Researcher: The target is the toxin FitB from Rosistilla: MFLLDTDHVSVLQRATGHSFEQLIRRLQSVPEENVFLSIVTFHERFRGWTSLIAKAKTDASVVLAYQRLRETLQEFSDVQLADFDDAAAKVFASYRSQKIRIGTMDLRIASIAIANDLTLLTRNTVDFVRVPNLRFEDWTAA

The starting binder is this nanobody, numbered sequentially along its chain: QVQLVESGGGLVQVGGSLRLSCVVSGSIDDLPVMGWYRQAPGKRREMVADIRSSGRTRYAGSVKGRFTISRDNAKKTSYLQMNNVKPEDTGVYYCRLVYGINYWGQGTQVTVSS

Co-folded model of the target and the binder:
């Protein structure tokens, strides 16, 4: 079973190019019930749009940002979401005590993957190699 | 380059029939889950039906026995046969493809007139 990192979700959303073709070629053999998105990806999208609203210089920019926020809500409403629950929080606390030096959001995604026995699909292999016991692969690569 | 294009919407009389089609174009060859959602004015988008690559179907209770979803994998097309339509079936019908994430069409209007 697989967990899509934010970069893989973005590749699917763009829906074009070599990275997309590699990703869908690998996903086609995976039953749809075995593919998860992270609640952290939703949080990152949401934060991006709220930051854009806060920095907007024109009403047109605010309108667009709220439209994107509404689209994000719709995009995540009917997908399989993996949560940052008590089990993930225990994994996260363990990793922090080991002083794993990656970004907080990335460590939360890794903790969700571990707690749910998921393989993380990510382009950020350089950072995630630092996380003990995490299974991760880049399905956008050749 | 994934696009979902709905067609077949329009005006239909109560108790009548209408067939919606959705063609998936682009570089996706395998379509794991295809489906239909609808949105009436002032309401949230709601599930109508879906069909898996296995052929297994699901229906909303409000449409069971009246609507039939089918697919033609060679044409990368899903169909929604709407029979015995009711005024509450009025809304914008959106094609849905699930392939890791949701992909949506632009929607086609269905208006049920009495």
């Amino acid at each position: 079973m697989f967990l899509l990192d934010t970069d893989h979700v973005s590749v699917l959303q763009r829906a074009t190019g070599h990275s997309f073709e590699q990703l869908i070629r690998r996903l086609q053999s995976v039953p749809e019930e075995n593919v998860f998105l992270s609640i952290v990806t939703f949080h990152e999208r949401f934060r991006g749009w709220t930051s854009l609203i806060a920095k907007a210089k024109t009403d047109a920019s605010v309108v667009l940002a709220y439209q994107r926020l509404r689209e994000t809500l719709q995009e995540f409403s009917d997908v399989q979401l993996a949560d940052f629950d008590d089990a993930a929080a225990k994994v996260f606390a363990s990793y922090r005590s080991q002083k794993i030096r990656i970004g907080t959001m990335d460590l939360r995604i890794a903790s969700i993957a571990i707690a749910n026995d998921l393989t993380l699909l990510t382009r950020n292999t350089v950072d995630f190699v630092r996380v003990p016991n995490l299974r991760f692969e880049d399905w956008t690569a050749a | 380059q994934v696009q979902l294009v709905e067609s077949g919407g329009g005006l239909v009389q109560v108790g009548g029939s209408l067939r919606l089609s959705c063609v998936v174009s682009g570089s996706i060859d395998d379509l794991p889950v295809m489906g239909w959602y609808r949105q009436a004015p002032g309401k949230r988008r709601e599930m109508v039906a879906d069909i898996r690559s296995s052929g297994r179907t699901r229906y909303a209770g409000s449409v069971k026995g009246r609507f039939t979803i089918s697919r033609d994998n060679a044409k990368k097309t899903s169909y929604l046969q709407m029979n015995n339509v009711k005024p509450e079936d009025t809304g914008v019908y959106y094609c849905r493809l699930v392939y890791g994430i949701n992909y949506w069409g632009q929607g086609t209007q269905v208006t049920v007139s009495s």

Modeller: Every structure and binding outcome here is a computational prediction, not a measurement.

Researcher: Binder Y99 lies against target I24, L27 and Q28, hydrogen-bonding to the I24 and Q28 backbones, while binder I101 touches target L12, Q13 and L37. Does Y99H+I101V reduce the binder's hold?

Modeller: Yes, the predicted hold is greatly reduced, and no reliable binding arrangement emerges. Both side chains shrink, which may leave hydrophobic target surface uncovered.

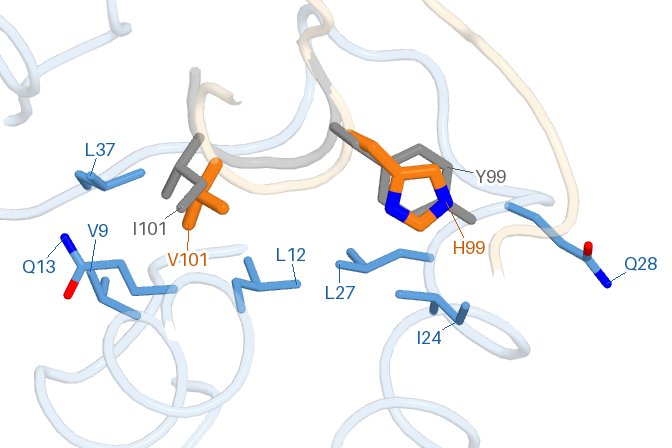
Y99H+I101V overlaid on the earlier pose near target L12 and I24, with old side chains gray, new ones orange and target residues blue. Here and below, any dashes link polar atoms that lie close in one sampled model; the text follows the consensus of the predictions, so the two can differ.

Researcher: Would I101F alone, replacing the isoleucine against target L12, Q13 and L37, compromise the hold?

Modeller: Yes, it is predicted to. The binder's placement becomes uncertain; perhaps a rigid ring fits that spot less well than isoleucine.

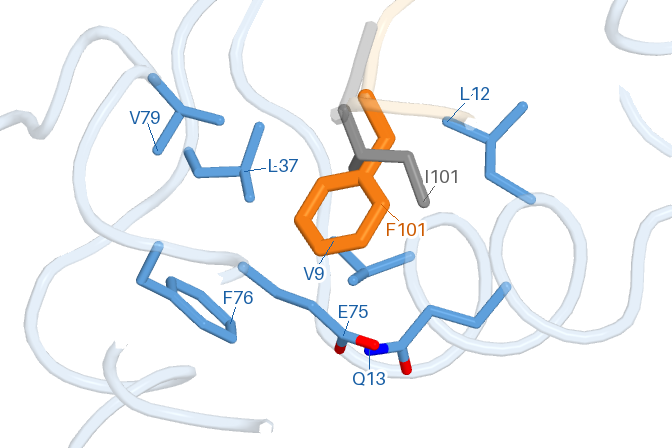
I101F near target L12, Q13 and L37.

Researcher: Binder D30 grazes target Q28, on the helix that binder Y99 covers. Would D30N+Y99D tighten or loosen the grip?

Modeller: Loosen it, in the prediction, with no dependable pose. Aspartate plausibly suits the hydrophobic target I24 and L27 poorly, though either mutation could contribute.

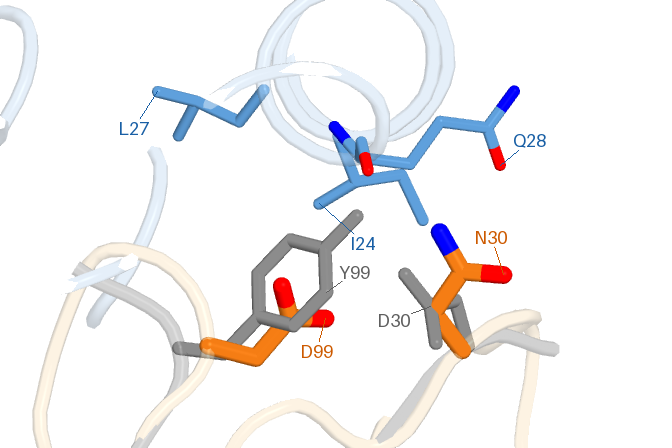
D30N+Y99D overlaid on the earlier pose beside target I24, L27 and Q28.

Researcher: Consider Y99L+G100S, changing that tyrosine and a glycine that skims target L12, V35 and L37. Does it raise, lower or preserve binding?

Modeller: It lowers predicted binding sharply. The complex is too uncertain for its contacts to explain why.

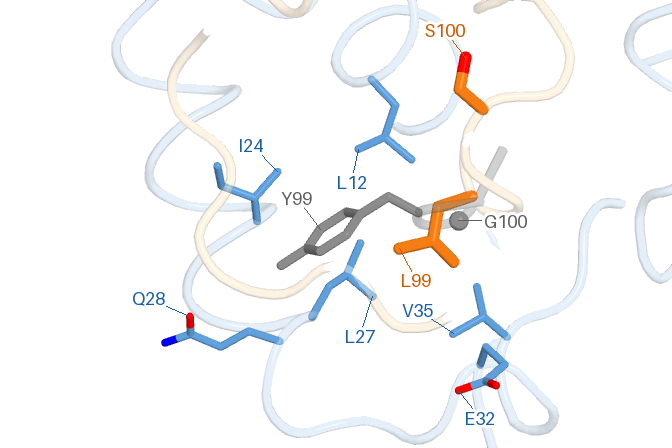
Y99L+G100S overlaid on the earlier pose near target I24, L27 and V35.

Researcher: Is binding lower or higher after Y99Q+I101N, which replaces the side chains covering the target's I24 and L12 patches?

Modeller: Much lower, as modelled, and the binder finds no settled position. Polar amides are probably poor partners for these hydrophobic patches.

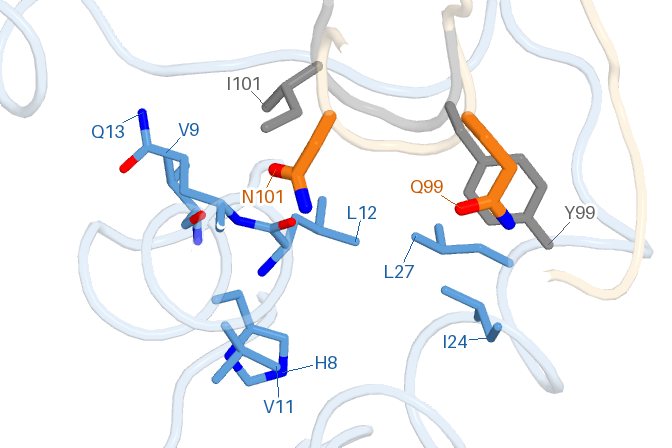
Y99Q+I101N overlaid on the earlier pose near target L12, Q13, I24 and L27.

Researcher: Binder R52 forms a salt bridge with target E32, and binder N102 brushes target Q74, E75, D78 and V79. Would the R52H+N102H variant lose grip?

Modeller: Yes, its grip is expected to loosen. No trustworthy pose remains, so blaming the loss of arginine's charge is only a guess. The starting sequence is still the best design so far.

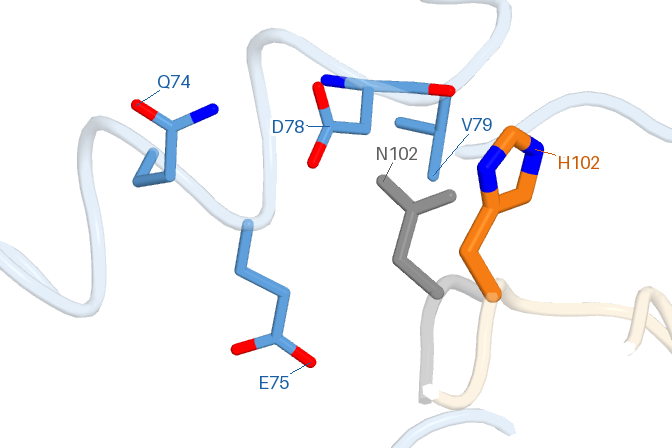
N102H beside target Q74, E75, D78 and V79.

Researcher: Binder V98 has no consistent target contact, while binder Y99 rests on target I24, L27 and Q28. Does V98F+Y99I reduce the hold?

Modeller: No, the predicted hold becomes much firmer, making this the best design so far. Binder F98 meets target E32 and V35, binder I99 keeps target I24, and binder R96 gains a salt bridge to target E32. The ring may fill unused space, but neither mutation can be credited alone.

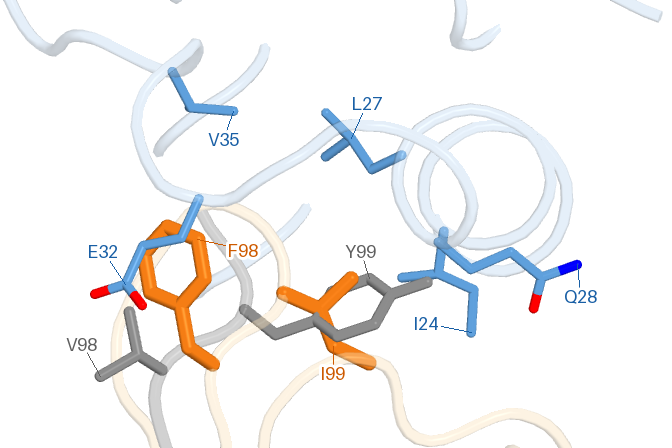
V98F+Y99I with target I24, Q28, E32 and V35.

Researcher: Binder D30 now touches and hydrogen-bonds to target Q28, and binder I99 sits on target I24. Would D30R+I99Y compromise the hold?

Modeller: Yes, severely, according to the prediction. Binder R30 touches target Q28 without the hydrogen bond, while the tyrosine regains its original contacts. That lost bond may matter, but the contacts do not clearly explain so large a drop.

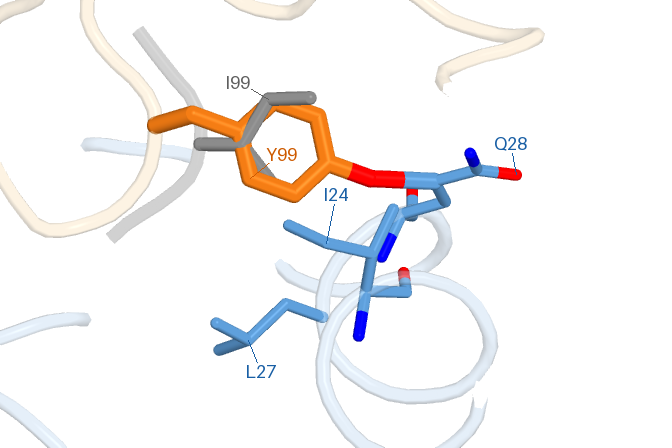
I99Y against target I24, L27 and Q28.

Researcher: D30K+N102S replaces that same aspartate and an asparagine now bonded to the target D78 backbone. Would it tighten or loosen the grip?

Modeller: Tighten it, as computed, so both mutations carry forward. Binder K30 hydrogen-bonds to target S29, and the binder D29 and K30 backbones bond to target Q28. Binder S102 only grazes target D78, and binder R96 loses its bridge to target E32. The added bonds along the helix may outweigh the losses.

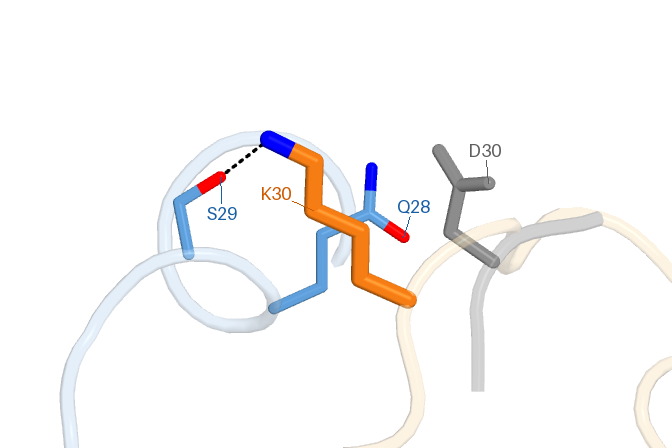
D30K beside target Q28 and S29.

Researcher: Binder P32 leans on target Q28, and binder V33 on target E32. Does P32L+V33I raise, lower or preserve binding?

Modeller: It lowers modelled binding substantially. Binder L32 meets target E32, binder I33 meets target D78, and binder K30 loses its bonds to target Q28 and S29. Extra bulk or the loss of proline's rigidity may displace CDR1, the first binding loop.

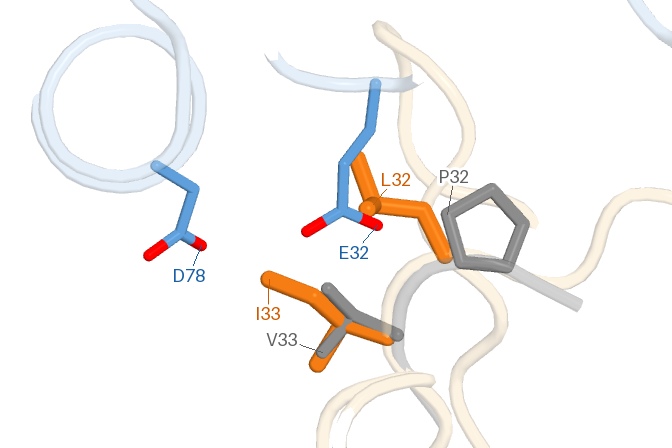
P32L+V33I near target E32 and D78, with the old binder overlaid on the new pose.

Researcher: Binder I28 nestles against target I24 and Q28. Is binding lower or higher after I28R?

Modeller: Far lower, by prediction. Binder R28 finds no stable partner, and the bonds from binder D29 to target Q28 and binder K30 to target S29 disappear. The isoleucine seems to be a hydrophobic anchor that positions its neighbours.

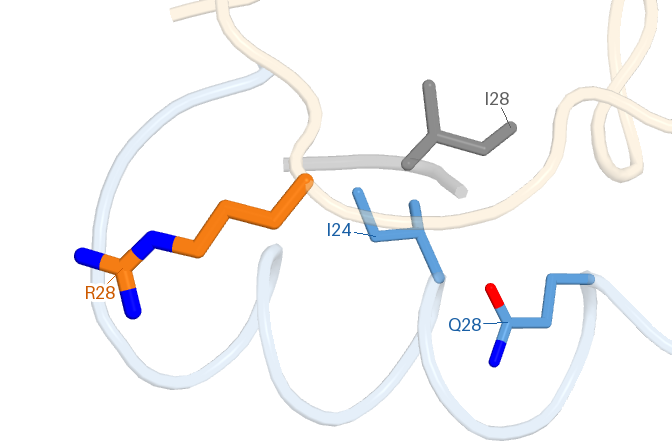
I28R near target I24 and Q28.

Researcher: Binder Y103 hydrogen-bonds to the target L12 backbone. Would the Y103F variant lose grip?

Modeller: No, its predicted grip stays about the same, and the tyrosine is kept. Phenylalanine lacks the hydroxyl but lies against target L12, F20 and I24, so hydrophobic contact probably offsets the missing bond.

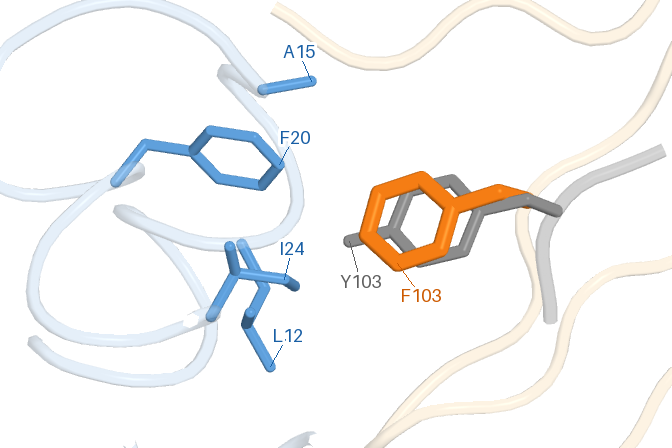
Y103F with target L12, A15, F20 and I24.

Researcher: Binder G100 makes only glancing contact with target L12, V35, L37 and V79. Does G100D reduce the hold?

Modeller: Yes, the computed hold is much reduced. Binder D100 touches target V35 and bonds through its backbone to target E32, but also brings its negative charge near that glutamate. Repulsion is the likely cost.

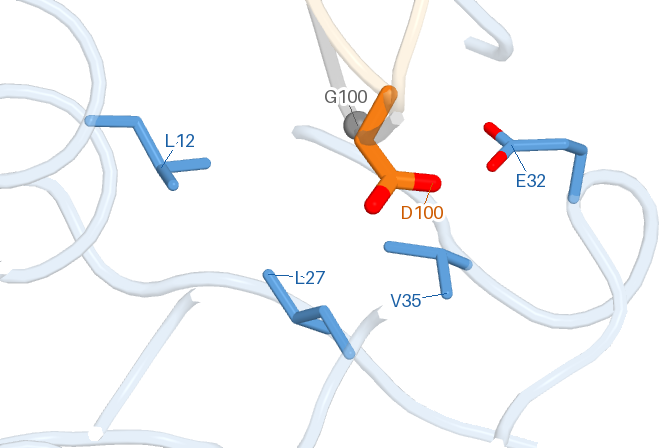
G100D near target L27, E32 and V35.

Researcher: Would G100H, at that same lightly touching glycine, compromise the hold?

Modeller: Unlikely; the hold is predicted to tighten, and this becomes the best design so far. Binder H100 fits against target L27, E32 and V35, hydrogen-bonding to the target's E32 and its L27 and V30 backbones. A mostly neutral ring that can both donate and accept hydrogen bonds appears to suit this partly polar hollow.

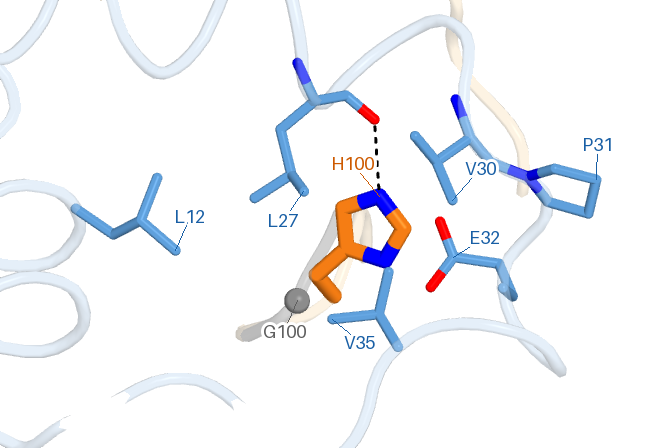
G100H among target L27, V30, E32 and V35.

Researcher: Binder P32 now rests on target E32, while binder Y103 touches target L12 and A15 and keeps its hydrogen bond. Would P32K+Y103L tighten or loosen the grip?

Modeller: Loosen it considerably, as modelled. Binder K32 touches target E32 without forming a salt bridge, and binder L103 scarcely reaches target L12 and A15. Losing the rigid proline, the aromatic ring or both could be responsible.

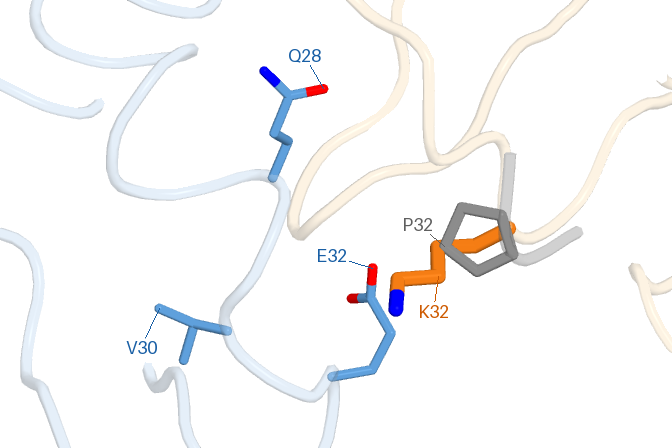
P32K near target Q28, V30 and E32.

Researcher: Consider K30S+H100G. The lysine touches target Q28 and bonds to it through its own backbone; the histidine fills the hollow by target L27, E32 and V35. Is binding raised, lowered or preserved?

Modeller: Greatly lowered, in the prediction. Binder S30 keeps the contacts with target Q28, but binder G100 loses the histidine's hydrogen bonds. Given the result for G100H alone, removing the histidine probably explains much of this.

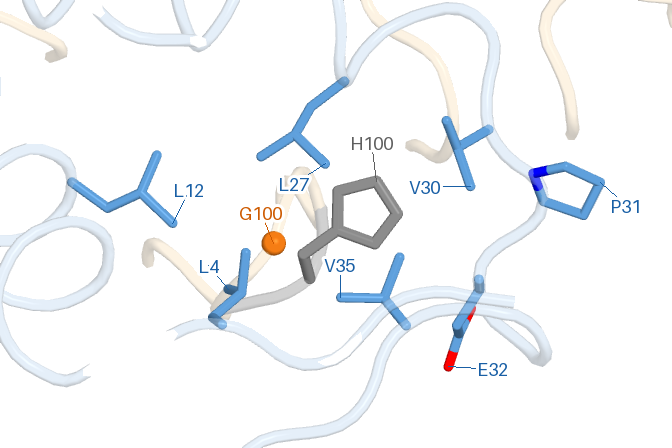
H100G among target L27, V30, E32 and V35.

Researcher: Is binding lower or higher after Y103M, replacing the tyrosine that touches target A15 and bonds to the target L12 backbone?

Modeller: Lower, as computed. Binder M103 gives up those contacts and touches target F20 instead. Since phenylalanine is tolerated in the earlier design, the ring seems more important than the hydroxyl.

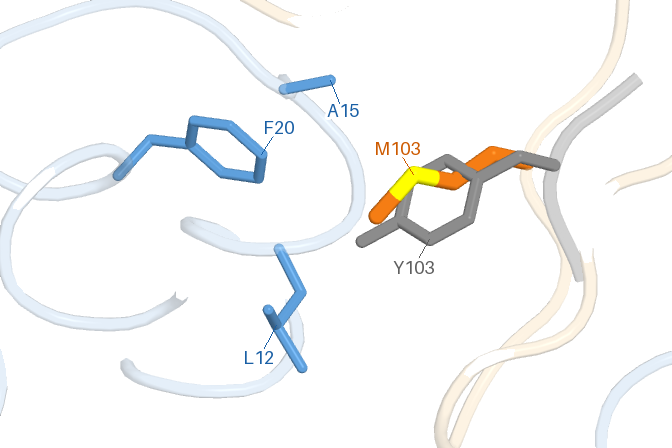
Y103M beside target L12, A15 and F20.

Researcher: Which design is best overall?

Modeller: The one carrying D30K+V98F+Y99I+G100H+N102S, predicted to bind far better than the start: QVQLVESGGGLVQVGGSLRLSCVVSGSIDKLPVMGWYRQAPGKRREMVADIRSSGRTRYAGSVKGRFTISRDNAKKTSYLQMNNVKPEDTGVYYCRLFIHISYWGQGTQVTVSS

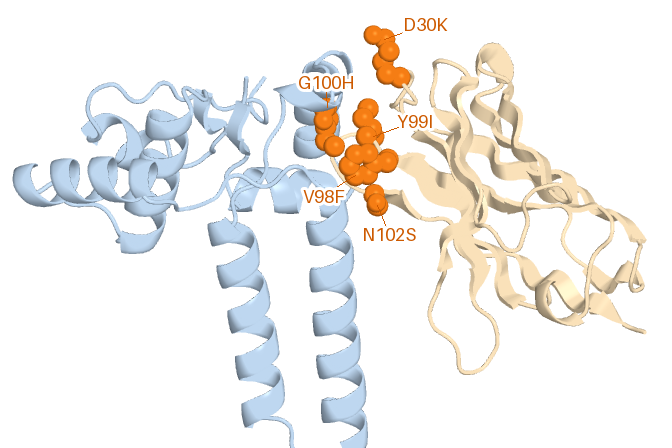
The final complex, with the target pale blue, the binder pale orange and side chains that differ from the start as orange spheres.

Researcher: What does this target want from a binder?

Modeller: The predictions favor a largely hydrophobic third binding loop, CDR3, built around a histidine at binder position 100 that bonds to target L27, V30 and E32. They favor isoleucine at binder 101 against target L12, Q13 and L37, and an aromatic ring at binder 103 beside target L12. Binder F98 and I99 are supported as a pair, with the ring ending up against target E32, D78 and V79 and the isoleucine against target Q28.

In CDR1, they favor hydrophobic I28 against target I24, and a backbone placed to bond with target Q28. Binder P32 and V33 are best kept, and binder K30 is supported together with S102.

They argue against an acid at binder 100 near target E32, arginine at binder 28, phenylalanine at 101 and methionine at 103. Polar replacements at binder 99 and 101 also fare poorly, though that evidence comes only from combined mutations.